Client: The target is a DnaB-like replicative helicase from an unclassified member of the Caudoviricetes, possibly one domain of it. Helicases of this family unwind DNA for replication. The binder is a 92-residue minibinder.

Target sequence: MENRNLSNLNPVRSVYTVIGSICQDTELLRHNDCQLKPEDFMQSLHRIVFKAINNIVFNASGDRVTNITAIDIDNYLSSYPTQYKVWNEQKGYDYIQNCLEHANKETFWQSYDLLKKCLY

Starting design: MLSLSEEERKKRRLRAEAKRDIDKVLESMKDSYLREMFEELSPEEIYAEVVIWVWAPSDDDDLGKFLDENAEEINKFLEKKLEEVKERLKKQ

Structure prediction before any mutation:
């Protein structure tokens, strides 16, 4: 079932660029001006993906995480059955591929601003 | 390594927190969003939506584990709350 009646939330292209760019370069998420929270993502798939990315980046115990793959997200979410079901049902790997295709470090902050503006 | 009484107290705290957070999530949703949710989503999809909205902002790993380990109880609580929301929406 599509999320047509729930789609008055974030602009999808801005979400793709934000998530995809961070996956390619996690320093964007670590940047002092980046104030993203899971609550900023109004669709459940986007929200669980961002929470996974955020925890992978900031809770790593080994080497600094510099990029994130769909496999990393899948592994993280597999410990949370409800969230993992949403990830699989909504084709999480395809979603990440779409995000990566829209990744653009040069326009990241423009997409970030659009994302944050749509929350008001 | 918690004693049995400490485990029981922790579980009671997490149960109370989960139920409180479910109430907060449902109260924070606009009535128009709630109506769309009931019209467009299956009961299973609604459960997942609410659980994700409770889980995602939390930094408490124990809450996530509690929600997973106690899904039947939490789903029954949520079903009750959703029926209360439906009745409230009908009276408007």
């Amino acid at each position: 079932m599509e999320n047509r009646n729930l789609s008055n939330l974030n602009p999808v292209r801005s979400v793709y660029t934000v998530i995809g760019s961070i996956c390619q370069d996690t320093e964007l998420l670590r940047h002092n001006d980046c104030q993203l929270k899971p609550e900023d993502f109004m669709q459940s798939l986007h929200r669980i993906v961002f929470k996974a990315i955020n925890n992978i980046v900031f809770n790593a115990s080994g080497d600094r995480v510099t990029n994130i793959t769909a496999i990393d997200i899948d592994n993280y979410l597999s410990s949370y059955p409800t969230q993992y079901k949403v990830w699989n049902e909504q084709k999480g790997y395809d979603y990440i591929q779409n995000c990566l295709e829209h990744a653009n470090k040069e326009t990241f902050w423009q997409s970030y601003d659009l994302l944050k503006k749509c929350l008001y | 390594m918690l004693s049995l009484s400490e485990e029981e107290r922790k579980k009671r705290r997490l149960r109370a927190e989960a139920k409180r957070d479910i109430d907060k999530v449902l109260e924070s949703m606009k009535d128009s969003y709630l109506r769309e949710m009931f019209e467009e989503l299956s009961p299973e999809e609604i459960y997942a939506e609410v659980v994700i909205w409770v889980w995602a902002p939390s930094d408490d790993d124990d809450l996530g584990k509690f929600l997973d380990e106690n899904a039947e109880e939490i789903n029954k609580f949520l079903e009750k709350k959703l029926e209360e929301v439906k009745e409230r929406l009908k009276k408007q």

Client: How does the starting design sit on the target?

Consultant: Mostly through its third helix. Binder W55 lies among target I48, K51, Y76, Y80 and Q83, and its backbone hydrogen-bonds to K51. Binder I52 fills a spot beside S44, I48 and V86, V51 meets T82, and W53 and A56 both lie against R47. E49 hydrogen-bonds to S44. In the loop that follows, P57 touches E39 and the backbone of S58 reaches K51. On helix 4, D68 rests on P81. All of this, structures and outcomes alike, is computed by a structural model and not measured, so treat each effect as likely but unverified.

Client: With that design as the reference, what happens with Y33F plus I52V?

Consultant: Y33, on helix 2, has no lasting contact with the target, while I52 on helix 3 sits against S44, I48 and V86. The double mutant is expected to be a much weaker binder, so the reference stays. The model no longer places either new side chain reliably. Valine is smaller than isoleucine and may fill the spot by I48 and V86 less well, but the two changes aren't separated.

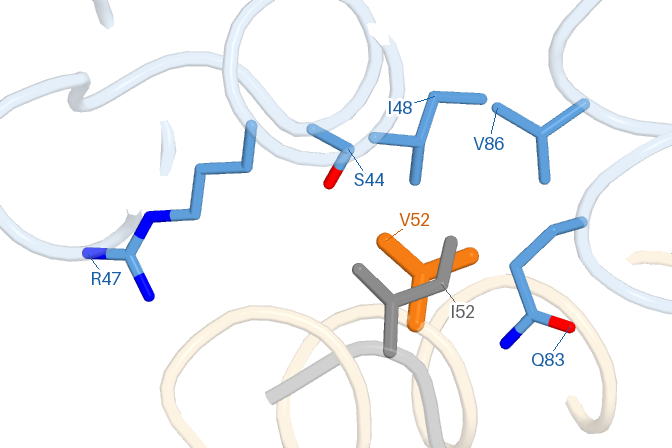
Close-up of I52V, with the old side chain in gray, the new one in orange and target residues S44, R47, I48, Q83 and V86 in blue. Here and below, any dashes link polar atoms that lie close in one sampled model; some don't hold up in repeat predictions, and the text doesn't count them.

Client: And I22K with P57D?

Consultant: I22 is on helix 1, away from any steady target contact. P57 is in the loop after helix 3, against target E39. Predicted affinity decreases sharply, and the reference is unchanged. There is no dependable pose from which to read new contacts. Aspartate would put a negative charge near the negative E39, which probably hurts, though I22K could share the blame.

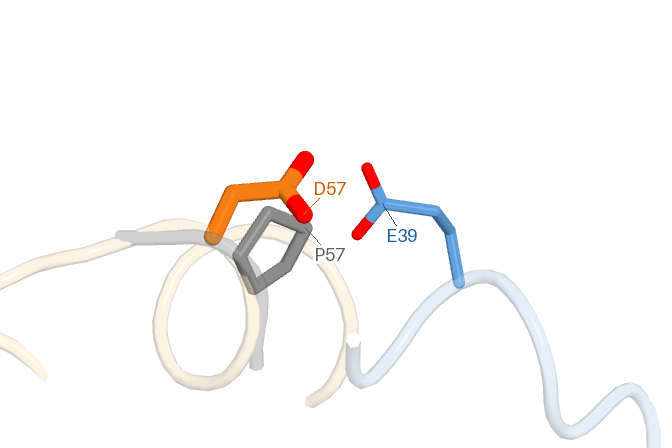
Close-up of P57D, with target residue E39.

Client: Next, E40K and W55F together.

Consultant: E40, near the end of helix 2, only grazes target M1. W55 is the broad side chain on helix 3 that meets I48, K51, Y76, Y80 and Q83. This mutant underperforms the reference in silico, which is therefore kept. Its interface isn't resolved with confidence. Phenylalanine is aromatic too but smaller than tryptophan, so it may cover less of that surface; the charge reversal at position 40 can't be ruled out as a cause.

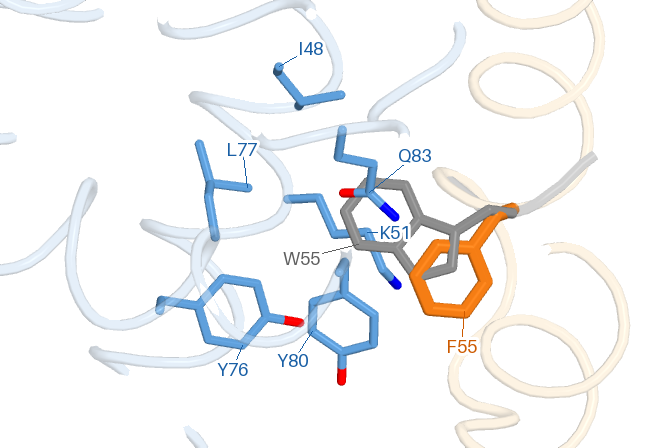
Close-up of W55F, with target residues I48, K51, Y76, L77, Y80 and Q83.

Client: What if W55 becomes leucine instead, as W55L, alongside L41Y?

Consultant: L41 is in the loop between helices 2 and 3 and has no steady partner on the target; W55 has the same wide set of neighbors as before. The pair is predicted to bind far more weakly, and nothing is carried forward. Once more the model can't settle on a placement. Leucine is greasy but smaller, and it lacks an aromatic ring, a plausible loss beside Y76 and Y80. L41Y remains a possible contributor.

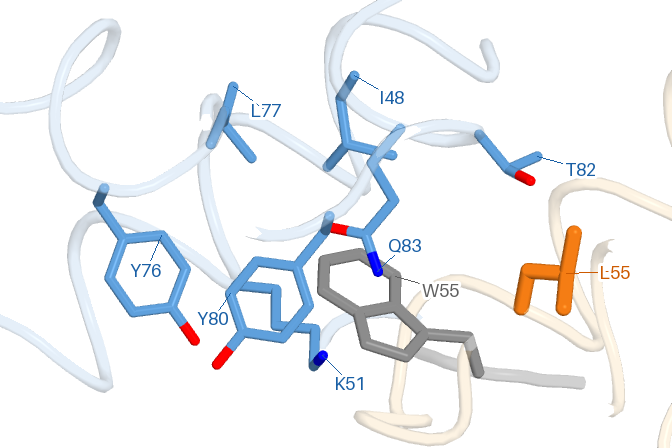
Close-up of W55L, with target residues I48, K51, Y76, L77, Y80, T82 and Q83.

Client: Moving away from W55, how about E44Y with D68F?

Consultant: E44 opens helix 3 and has no steady contact in the reference. D68, on helix 4, lies against target P81. The mutant is expected to be a weaker binder, so the reference holds its place. The predicted pose is too uncertain to show what the new rings do. Phenylalanine is much bulkier than aspartate and may crowd the area around P81, but either change could be responsible.

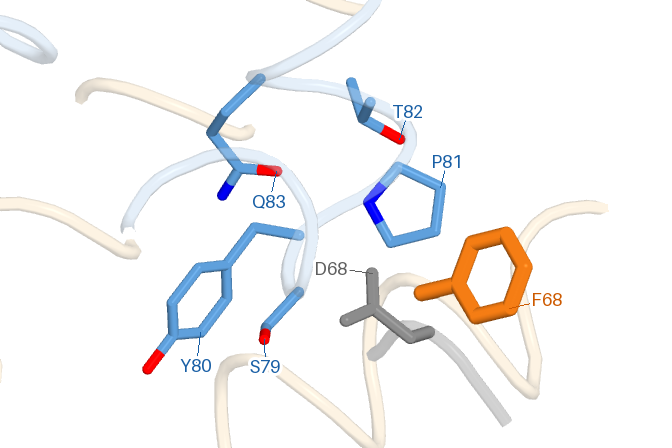
Close-up of D68F, with target residues S79, Y80, P81, T82 and Q83.

Client: Then a single change, S42D?

Consultant: S42 is in the loop just before helix 3 and has no steady target contact. Predicted affinity is essentially unchanged, and the reference is retained. Aspartate at this position finds no steady partner either, which fits a residue that sits off the interface.

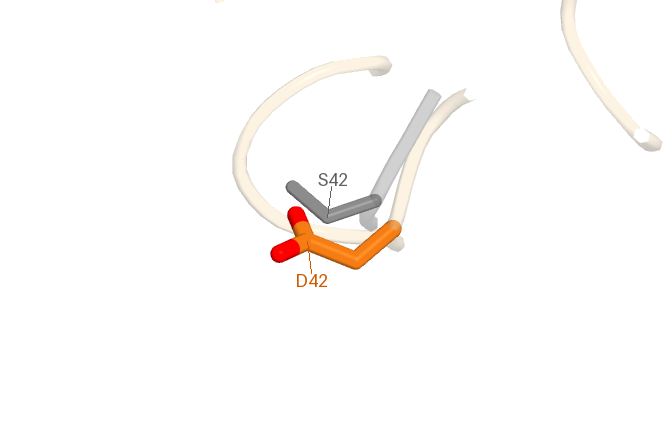
Close-up of S42D, where no target residue is close enough to be drawn.

Client: Now two helix 3 positions at once, I52Y and W55F.

Consultant: Both are central. I52 sits by S44, I48 and V86, and W55 spans I48, K51, Y76, Y80 and Q83. The double mutant falls far below the reference in predicted binding, and neither change is kept. No reliable arrangement emerges for the new pair. Tyrosine is larger and more polar than isoleucine, so it may not fit the same spot, while phenylalanine offers less surface than tryptophan; how much each contributes is unknown.

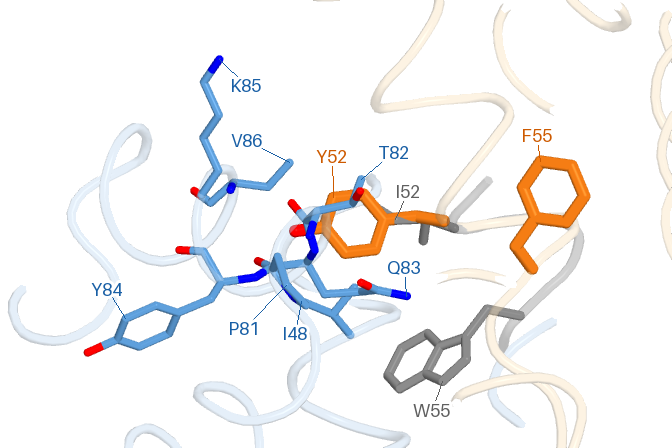
Close-up of I52Y and W55F, laid onto the earlier design's pose, with target residues I48, P81, T82, Q83, Y84, K85 and V86.

Client: What does E36Y do on helix 2?

Consultant: E36 comes only fleetingly near target L6. This mutant outperforms the reference in silico by a clear margin, so E36Y is carried forward and becomes part of the new reference. The tyrosine itself makes no steady contact. Instead, I52 now also meets Q83 and W53 also meets E39. Removing a charge near the greasy L6 may help, but the contacts at position 36 don't themselves explain the gain.

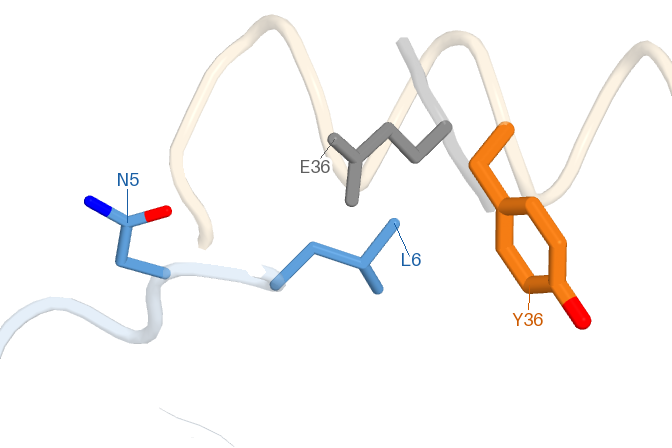
Close-up of E36Y, with target residues N5 and L6.

Client: On that new reference, what about its neighbor, M37L?

Consultant: M37 is also on helix 2 and has no steady target contact. The change is expected to give a weaker binder, and the reference with E36Y stands. Leucine doesn't touch the target steadily either, so the contacts leave this drop unexplained.

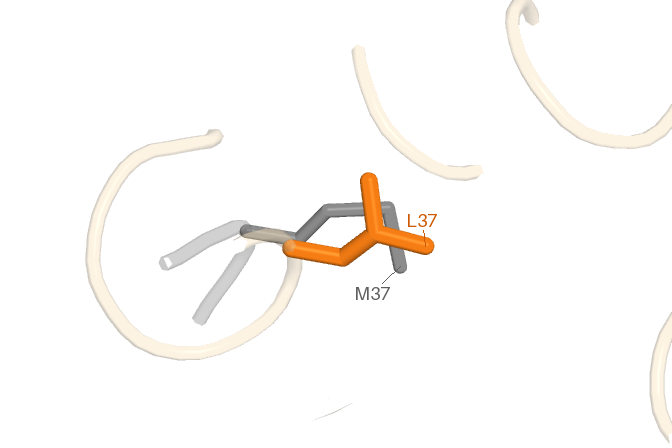
Close-up of M37L, where no target residue is close enough to be drawn.

Client: And Y47L, on helix 3?

Consultant: In this reference Y47 just brushes target T82. Replacing it is predicted to weaken binding greatly, so the tyrosine stays. The model gives no firm position for the leucine. Leucine has neither the aromatic ring nor the polar hydroxyl of tyrosine, and losing one or both probably matters.

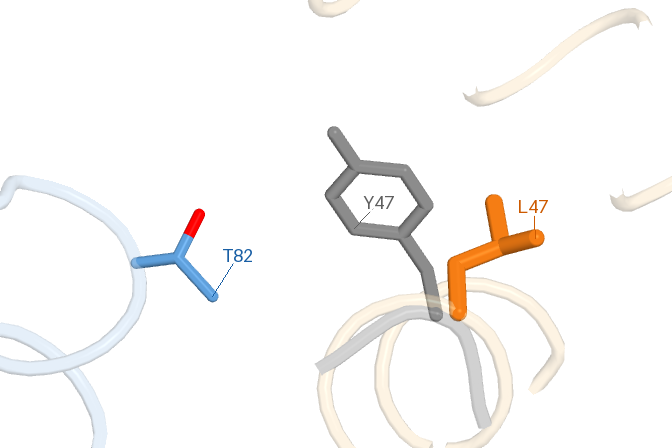
Close-up of Y47L, laid onto the earlier design's pose, with target residue T82.

Client: P57 faces a negative residue, E39. What about P57K alone?

Consultant: Proline touches E39 but can't pair with its charge. Even so, the lysine mutant has a much lower predicted affinity, and P57 is kept. Lysine does form a salt bridge with E39. E49 gains one with target R47, and A56 reaches P38. But the binder shifts in its pose, and W55 loses Y76. The likely reading is that the new charge pairs don't make up for disturbing the tryptophan's surroundings.

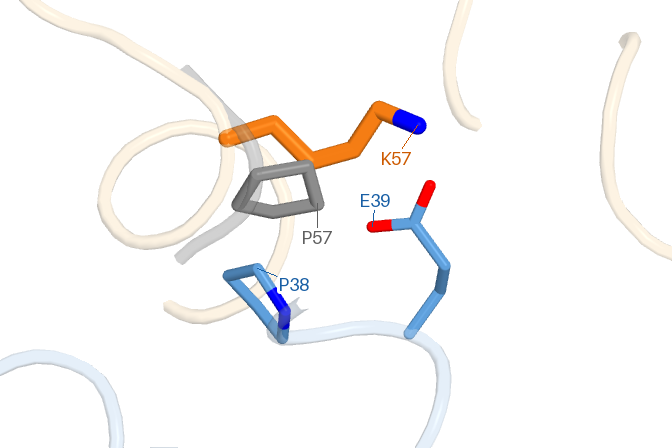
Close-up of P57K, with target residues P38 and E39.

Client: Does the picture differ when P57K comes with M37L?

Consultant: The starting contacts are the same: none that last for M37, and E39 for P57. This mutant also underperforms the reference, though the predicted drop isn't as steep as for P57K alone, and neither change is adopted. Leucine 37 still has no steady partner. Lysine 57 lies against E39 and forms a salt bridge with it, while E49 pairs with R47. The pose shifts again: I52 gains T82, and W55 trades Y76 for L77. As before, the added charge pairing appears not to repay the shift.

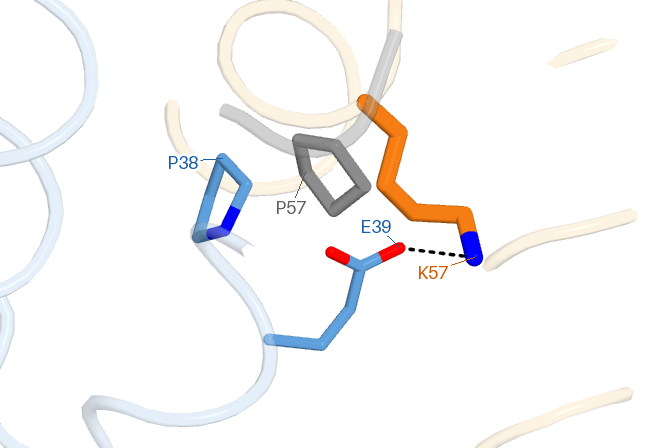
Close-up of P57K in the mutant that also carries M37L, with target residues P38 and E39.

Client: Back to the tryptophan, this time alone: W55N.

Consultant: W55 still covers I48, K51, Y76, Y80 and Q83, with its backbone bonded to K51. The mutant is expected to be a far weaker binder, and W55 remains in the reference. No trustworthy pose comes with it. Asparagine is small, polar and not aromatic, so it probably can't replace the broad contact. Since nothing else changes, this loss belongs to position 55.

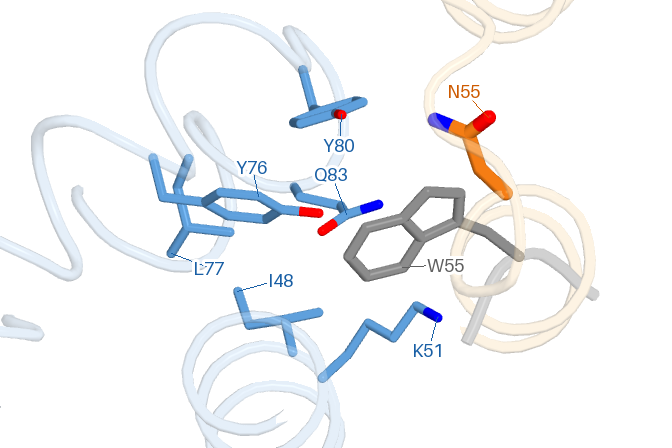
Close-up of W55N, with target residues I48, K51, Y76, L77, Y80 and Q83.

Client: What about helix 4, with D61E and D68A?

Consultant: D61 has no steady target contact, and D68 lies against P81. Predicted affinity increases by a large margin, so both changes join E36Y in the new reference. Their own contacts are slight: E61 comes near N59, and A68 lightly meets S79 and P81. Alanine removes a charge beside the nonpolar P81 without adding bulk, which may help, but the contacts hardly account for so large a gain, and the pair isn't split.

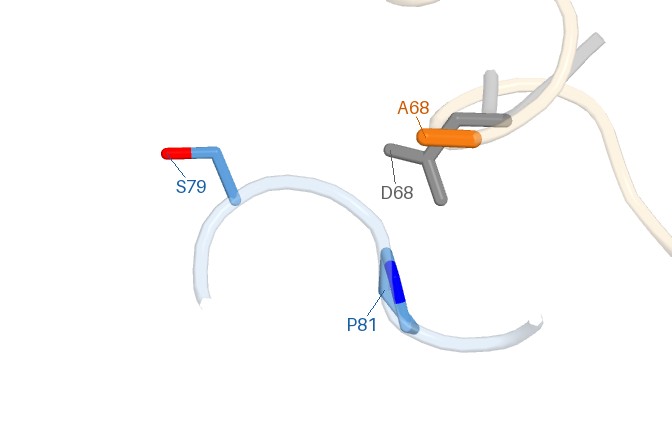
Close-up of D68A, with target residues S79 and P81.

Client: With those carried forward, how do S28K and E49K fare?

Consultant: S28, on helix 1, has a passing contact with target M1. E49, on helix 3, hydrogen-bonds to S44. The double mutant is predicted to bind much more weakly, and the reference is left as it was. Neither lysine can be placed with confidence. E49K reverses the charge at a position that has a hydrogen bond to lose, so it may be costly, but S28K could also contribute.

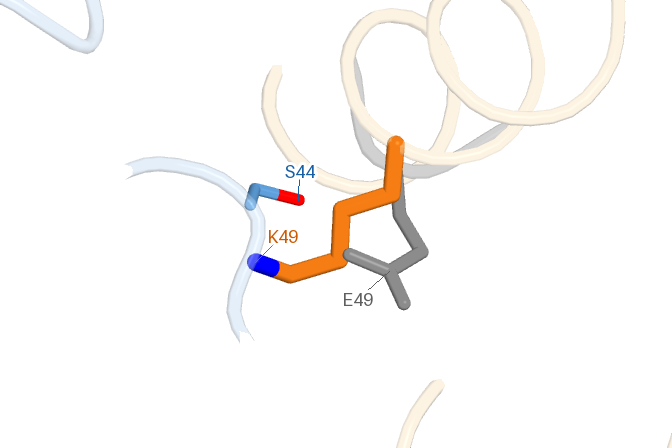
Close-up of E49K, laid onto the earlier design's pose, with target residue S44.

Client: And Y47F, which keeps the ring?

Consultant: In the present reference Y47 rests firmly against T82. The phenylalanine mutant is expected to be a weaker binder, so Y47 is retained. Yet F47 still sits on T82, and V51 joins it there. The visible contacts therefore don't explain the drop; the missing hydroxyl is the only chemical difference and probably matters.

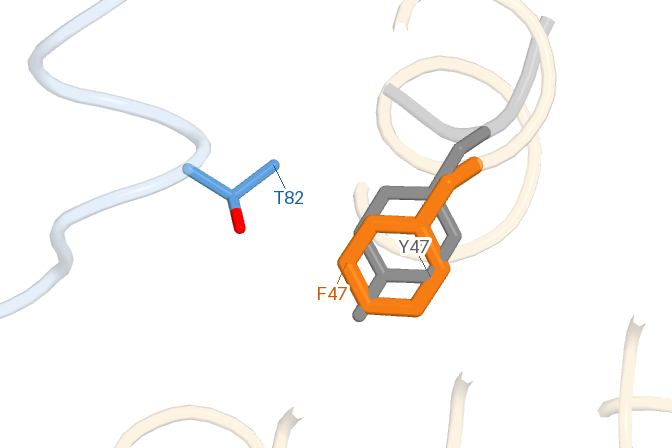
Close-up of Y47F, with target residue T82.

Client: Which design is the overall best, and how does it sit?

Consultant: It is the reference carrying E36Y, D61E and D68A, with a much higher predicted affinity than the starting design. Its modelled interface is confident. The helix 3 core remains, E44 now forms a salt bridge with target K85, V25 meets M1, and Y33 meets L6.

Best design: MLSLSEEERKKRRLRAEAKRDIDKVLESMKDSYLRYMFEELSPEEIYAEVVIWVWAPSDDEDLGKFLAENAEEINKFLEKKLEEVKERLKKQ

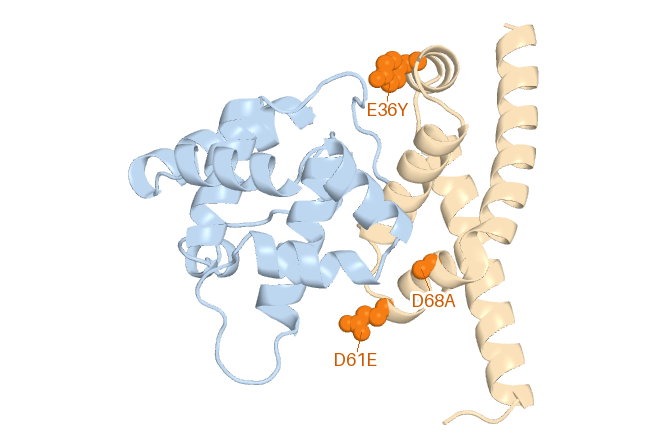
The whole final complex, with the target in pale blue, the binder in pale orange and the side chains that differ from the start as orange spheres.

Client: So what does this target want from a binder?

Consultant: The predictions favor a helix that presents a large aromatic side chain to I48, K51, Y76, Y80 and Q83. Tryptophan at 55 fills that role: asparagine alone fails badly, and phenylalanine and leucine do poorly in company with other changes. Position 52 appears to want isoleucine's greasy bulk near I48 and V86, since valine and tyrosine both come with large predicted losses, though only in double mutants. Position 47 favors tyrosine, ring and hydroxyl together, against T82.

At 57, proline beside E39 is favored. Lysine gains a salt bridge and still loses, a warning against chasing charge pairs at the cost of the pose; aspartate also fares badly, though alongside I22K. A glutamate at 49 suits S44, with the evidence against lysine again coming from a pair. W53, A56 and S58 contribute contacts near R47 and K51 but are never varied, so their best side chains remain open.

Around the edges, tyrosine is preferred to glutamate at 36. A small, uncharged residue at 68 looks better than a charged or bulky one by P81, though every change there comes with another. Position 42 tolerates aspartate, but 37 favors methionine over leucine without touching the target, so distance from the interface doesn't make a position free to change.